Side chains at the interface of a minibinder and the MRCK gamma PH domain

The starting design is an 82-residue helical minibinder that rests its first and third helices against the PH domain of the human serine/threonine-protein kinase MRCK gamma. All structures and binding effects described here are predicted by computation, and none has been measured.

Target sequence: GTAYEGFLSVPRPSGVRRGWQRVFAALSDSRLLLFDAPDLRLSPPSGALLQVLDLRDPQFSATPVLASDVIHAQSRDLPRIFRVTTSQLAVPPTTCTVLLLAESEGERERWLQVLGELQR

Starting binder sequence: GEEEARELREEFQRIVAFVTNGGLAKLSDEELEEIIRDLRREAERAARNPSLRKYVKKIYLIIDVIKGYMKLMRRWRREAQQ

Computed backbone of the complex, before any changes:
Amino acid sequence: GTAYEGFLSVPRPSGVRRGWQRVFAALSDSRLLLFDAPDLRLSPPSGALLQVLDLRDPQFSATPVLASDVIHAQSRDLPRIFRVTTSQLAVPPTTCTVLLLAESEGERERWLQVLGELQR
Amino acid sequence: GEEEARELREEFQRIVAFVTNGGLAKLSDEELEEIIRDLRREAERAARNPSLRKYVKKIYLIIDVIKGYMKLMRRWRREAQQ
């Protein structure tokens, strides 16, 4: 079942302005669902499903990042950033790396703990 | 054969794009249930055809995503009432 959910931010799409965009992330059946969340004060979010990450993939990993991993991030954000590498829902499925910015270092640690429990 | 596999791959690509481009928000629960039923039939058909069998797991992934979406939306709608 769903183990955790909350707001995170992802890098803006390529070819767009620099920075982060807010998403709502929810774990459901060992998948991480990312929803568009245009108004951060609303709960629940009303946005569209943007991405599905399959955490059952053998290559799934979730880790903190080094400064070299994030060329568009400010150094003050590094303690709040983590990285999920896994397959995403696509045709063909492709391994992707998604950078996620948590609202605090504590929230990042909580996400890493929850995601680590899904790993072998 | 190859033509059937190509057609299913193209259909799967369209469904994946629809799901990940906000399409689910445009549909009622009844319409989403109908899509799930259609996908189950497609998965059963694919399971019986060697050239399509590799798509069965992928079809069920989509079904699981739609079900998860519906469960979250129902919960969120209830919470929005207070």

On helix 1, binder Q13, V16 and T20 lie against the target's L89 to V91 loop. Helix 3 crosses the target's strands: binder L61 and D64 meet target R31, binder V65 meets target V52, and binder Y69, L72, M73 and W76 gather around target F35. Binder R75 pairs with target E5. Each variant is made from the best design so far, called the parent, and compared with it.

Binder K58, on helix 3, only grazes target P93. Can the K58Y variant out-bind the parent in the prediction? Yes, by a wide margin, and it becomes the new parent. Y58 rests against P93, and an aromatic face probably suits the proline ring better than a flexible, charged chain does. Elsewhere, binder G22 and Y69 gain hydrogen bonds to the backbones of target L49 and G47, respectively, so the benefit may extend beyond the local contact.

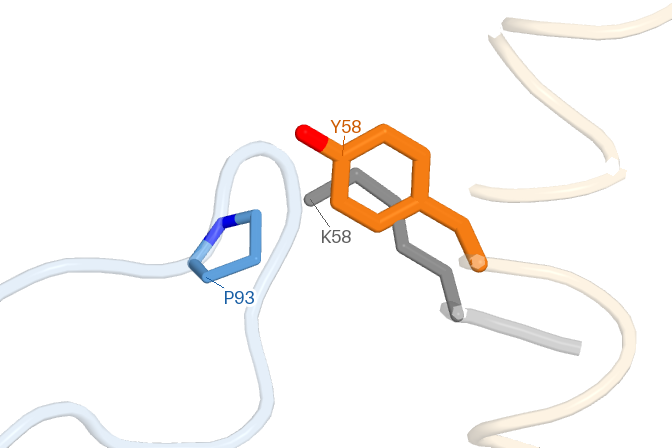
K58Y beside target P93, with the old side chain in gray, the new one in orange and the target in blue. The close-ups each come from a single predicted structure, whose polar contacts are dashed; the description keeps to bonds found in a majority of the models.

Binder V65, midway along helix 3, sits against target R31 and V52. How does predicted affinity change with V65L? It falls sharply. Leucine reaches the same residues, but binder Y69 and M73 lose their contacts with target G47. The longer side chain may prop the helix away from the surface.

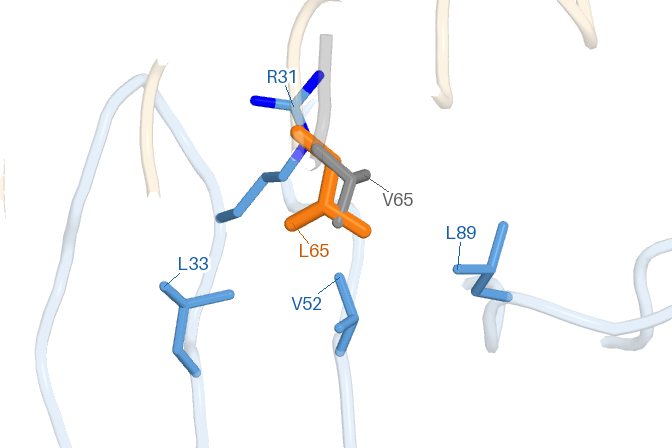
V65L among target R31, L33, V52 and L89.

Binder W76, late in helix 3, hydrogen-bonds to target E5 and nestles among F24, F35, P44 and P45. Could you please tell me whether W76L is predicted to lose or gain affinity? It loses a great deal. Leucine merely brushes E5 and F24. Being hydrophobic is apparently not enough, since it supplies neither the broad ring nor the hydrogen bond donor of tryptophan.

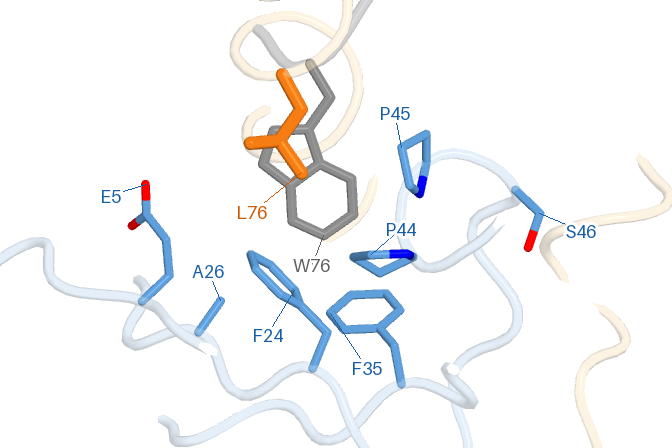
W76L with target E5, F24, A26, F35, P44, P45 and S46.

Would W76D, which puts aspartate in that same aromatic and proline-lined site, be a predicted step backward? Yes, modelled binding worsens greatly. D76 finds no lasting partner, and the binder shifts, bringing its D64 near the like charge of target D29. A short carboxylate seems unable to anchor the helix on this largely nonpolar patch.

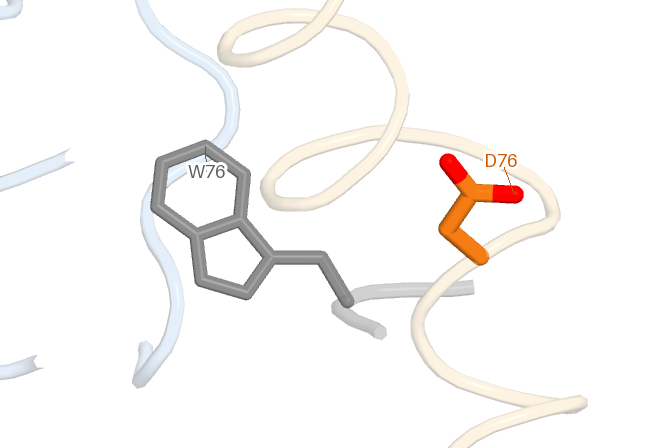
W76D, with the old binder laid onto the new pose.

Binder R9, on helix 1, makes only glancing contact with target V91. Can R9K beat the parent's predicted binding? No, it ties, and R9 stays. Lysine skims V91 just as lightly, although binder V16 loses contact with target A90. Exchanging positive side chains at the rim probably leaves little for the target to distinguish.

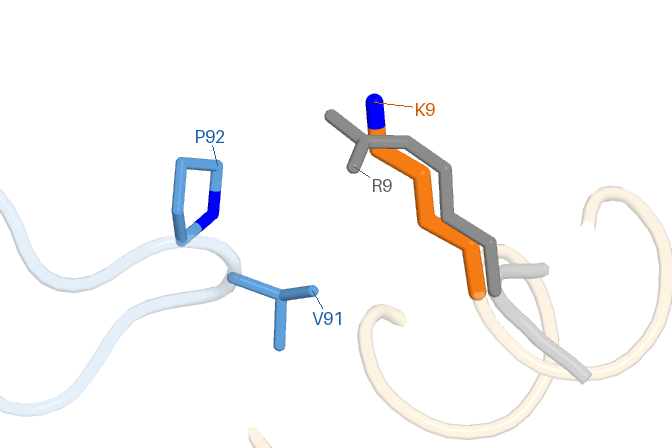
R9K near target V91 and P92.

Binder V19, on helix 1, lightly touches target L49 and L89. What does V19A do to predicted affinity? It falls. Alanine retains only a faint contact with L49, while binder V16 parts from target A90 and binder Y69 from target L49. Valine may support the surrounding packing in a way that a lone methyl group cannot.

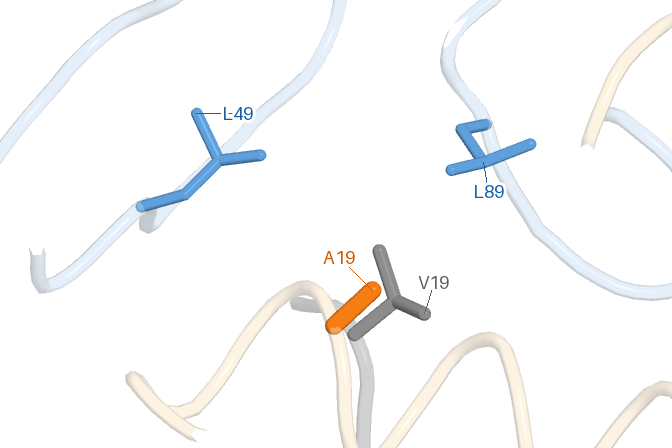
V19A beside target L49 and L89.

Binder L72, on helix 3, leans on target F35. Would you kindly say whether L72K loses or gains predicted affinity? It loses heavily. Lysine forms a salt bridge with target E5 and lies against F24 and F35, yet binder G22 and Y69 lose their hydrogen bonds to the target backbone. The new ion pair probably cannot repay those losses and the cost of placing a charge beside aromatic rings.

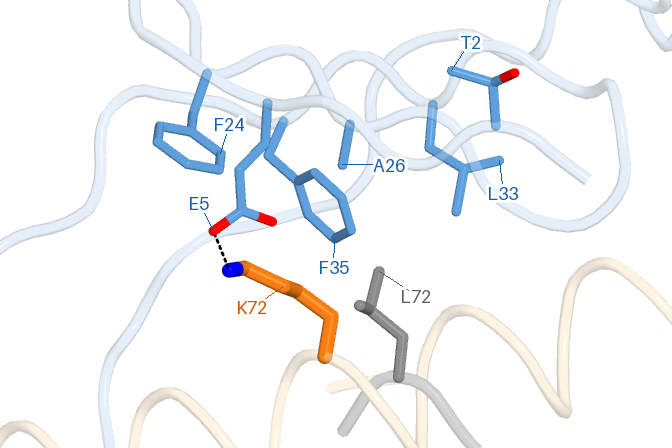
L72K with target T2, E5, F24, A26, L33 and F35.

Binder Q13, on helix 1, rests on target V91. Would Q13F set predicted binding back? No, it is more like standing still, and Q13 is kept. Phenylalanine also rests on V91. Binder L61 regains contact with target R31, while binder K71 loses a salt bridge to target D29, so small gains and losses may cancel.

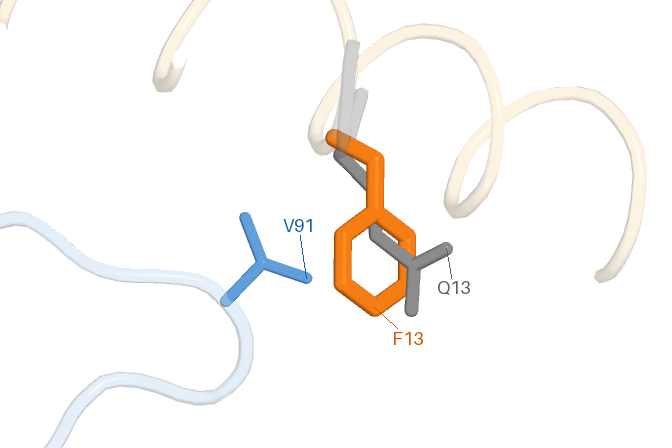
Q13F beside target V91.

Can V65W, replacing the binder valine that sits on target R31 and V52, out-bind the parent in the model? No, it falls far short. The variant has no reliably predicted placement, so its contacts cannot be read. Together with V65L, the result suggests that there is little room here for anything larger than valine.

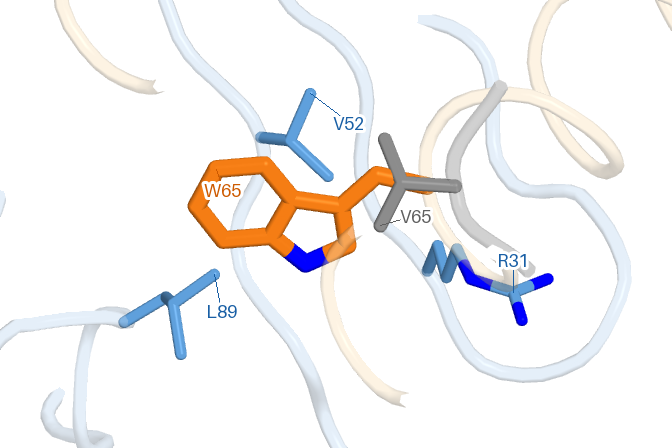
V65W with target R31, V52 and L89.

In the parent, binder L61 on helix 3 lies against target L89. What change in predicted affinity follows from L61N? It rises, and K58Y+L61N becomes the parent. Asparagine hydrogen-bonds to target R31, whose charged tip is a natural partner for an amide oxygen. Contacts around target V91 also rearrange: binder Y55 and Y58 take over the packing from Q13 and V16, and Q13 hydrogen-bonds to the V91 backbone. Either change, or both, could underlie the gain.

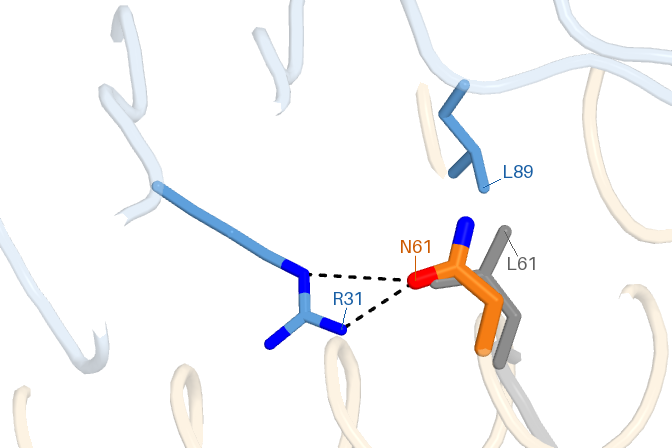
L61N near target R31 and L89.

Binder W76 now touches target A26 as well as E5, F24, F35, P44 and P45. May I ask whether W76R loses or gains affinity in the prediction? It loses by a large margin. Arginine forms a salt bridge with E5, hydrogen-bonds to target S43 and still meets F24 and the prolines, but gives up A26 and F35. Added polar contacts appear to be a poor exchange for a ring that fills the site.

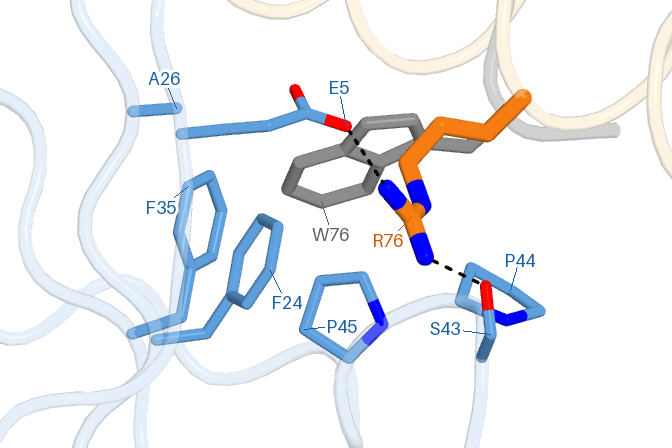
W76R among target E5, F24, A26, F35, S43, P44 and P45.

Binder R75, on helix 3, forms a salt bridge with target E5. Would R75E be a step backward? Yes, predicted binding worsens severely. Glutamate hydrogen-bonds to the backbone of target G1, but the salt bridge disappears, as does the hydrogen bond from binder W76 to E5. Reversing the charge probably repels E5 and so disturbs both of its partners.

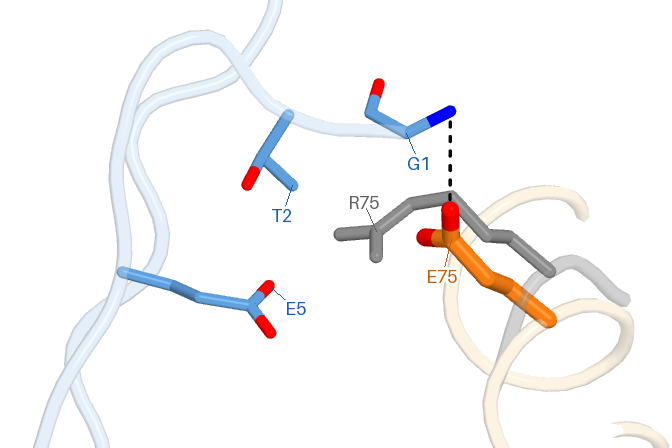
R75E near target G1, T2 and E5.

Binder G68, within helix 3, scarcely reaches target S28 and D29. Is G68L expected to out-bind the parent? Yes, it is, and the parent becomes K58Y+L61N+G68L. Leucine fits against target S28, D29, R31 and L33, although binder K71 loses its salt bridge to D29. The side chain probably fills a gap left by glycine, and it may also steady the helix.

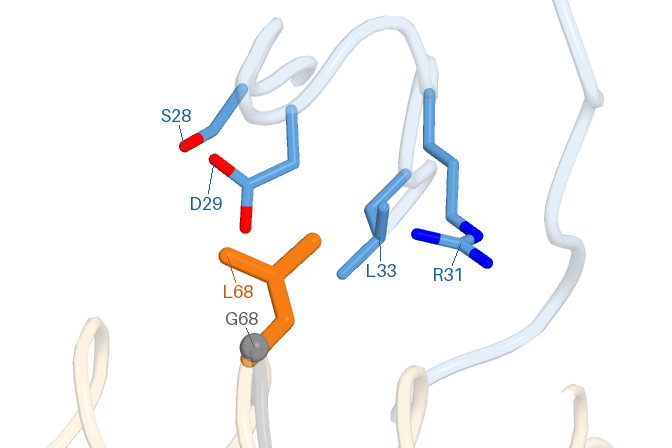
G68L with target S28, D29, R31 and L33.

Binder G22, in the loop after helix 1, shares a backbone hydrogen bond with target L49. How does predicted affinity respond to G22Y? It drops. Tyrosine hydrogen-bonds to target D36 and touches A48, but the link between the backbones is gone. Glycine can adopt conformations that other residues find costly, which may be what lets this loop approach L49.

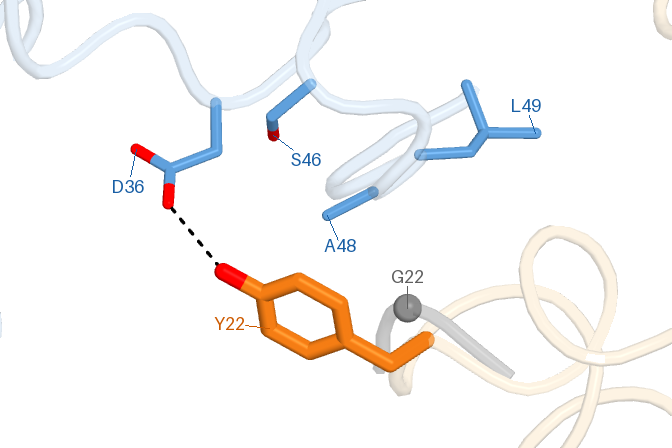
G22Y near target D36, S46, A48 and L49.

Could you tell me, please, whether V19M, at the binder position that skims target L49 and L89, loses or gains predicted affinity? It does neither, so V19 remains. Methionine touches the same residues just as lightly, and binder G22 loses its backbone bond to L49 without an evident net cost. Read alongside V19A, this suggests that some bulk is useful here but extra length adds nothing.

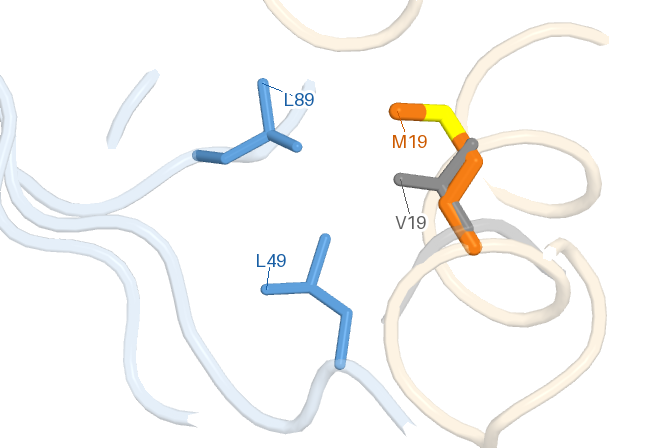
V19M beside target L49 and L89.

Would L72I, which reshapes the binder leucine lying on target F35, be a setback? No, predicted binding stays about level, and L72 is retained. Isoleucine makes only light contact with target T2, A26, L33 and F35. Given the result with lysine, nonpolar character seems to matter more here than an exact fit.

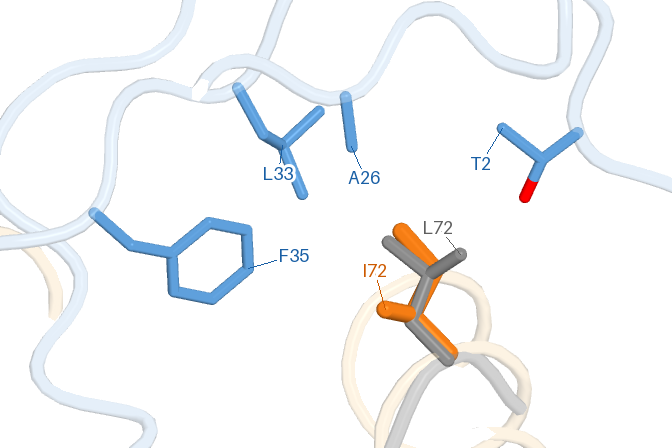
L72I with target T2, A26, L33 and F35.

Can R9E, reversing the charge of the binder residue that grazes target V91, outdo the parent's computed binding? No, the two are about even, and the parent is unchanged. Glutamate only brushes target V91 and P92. Arginine, lysine and glutamate fare alike, probably because none has a charged target partner here.

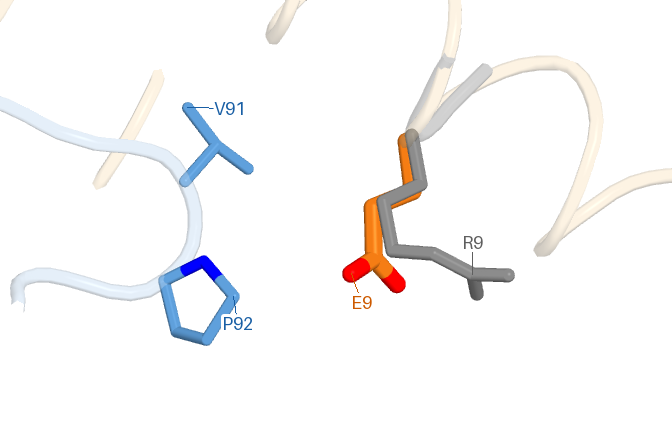
R9E near target V91 and P92.

Binder Y69, on helix 3, lies against target F35 and L49 and hydrogen-bonds to the backbone of G47. What happens to predicted affinity with Y69L? It falls steeply. Leucine still meets F35 and L49 but has no hydroxyl to offer G47, and binder G22 and A25 also lose their hold on that target loop. Tyrosine appears to tie the nonpolar patch to the neighboring backbone contacts.

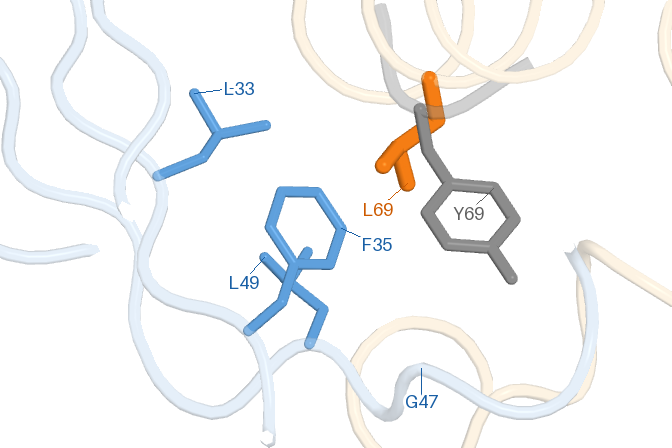
Y69L among target L33, F35, G47 and L49.

Binder L68 covers target S28, D29, R31 and L33. Would you be so kind as to say whether L68I loses or gains predicted affinity? There is neither gain nor loss, and L68 stays. Isoleucine keeps all of that packing except S28, which picks up a hydrogen bond from binder K71. Either aliphatic side chain seems to fill the space adequately.

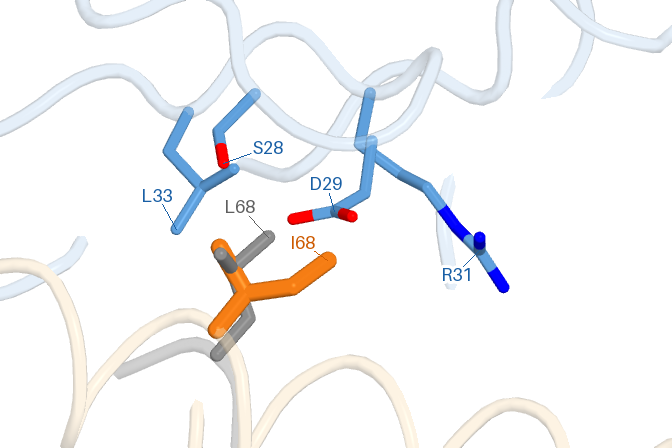
L68I with target S28, D29, R31 and L33.

The best design overall is K58Y+L61N+G68L. It is predicted to bind far better than the starting design, and its interface is modelled with confidence.

Final binder sequence: GEEEARELREEFQRIVAFVTNGGLAKLSDEELEEIIRDLRREAERAARNPSLRKYVKYIYNIIDVIKLYMKLMRRWRREAQQ

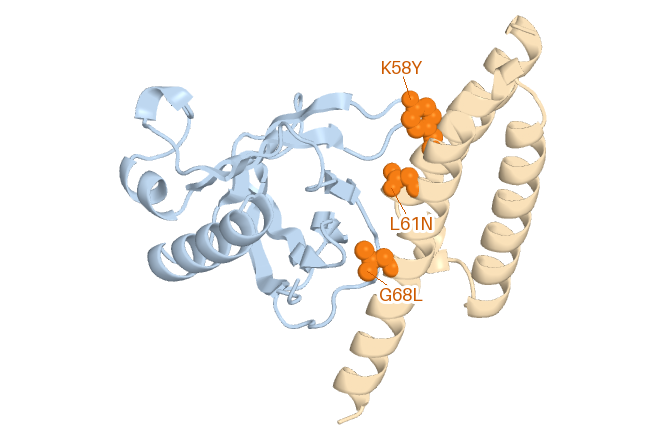
The final complex, with the target in pale blue, the binder in pale orange and the side chains of K58Y+L61N+G68L as orange spheres.

The predictions favor a binder whose third helix carries most of the interface. Around target F35, they favor tryptophan at binder position 76, tyrosine at 69 to reach the target G47 backbone, and a nonpolar leucine or isoleucine at 72, with arginine at 75 to pair with target E5. Around target R31, they favor a compact valine at binder position 65, leucine or isoleucine at 68, and a hydrogen-bonding asparagine at 61. Tyrosine at 58 suits the target's V91 to P93 loop.

Outside that helix, the models prefer glycine at binder position 22 and more bulk than alanine at 19, while positions 9 and 13 tolerate the substitutions tried. The changes to avoid, on these predictions, are enlarging V65, giving up the rings of Y69 or W76, placing a charge such as lysine at 72 and making position 75 acidic. A new salt bridge or hydrogen bond is not expected to help if it costs the binder its central packing.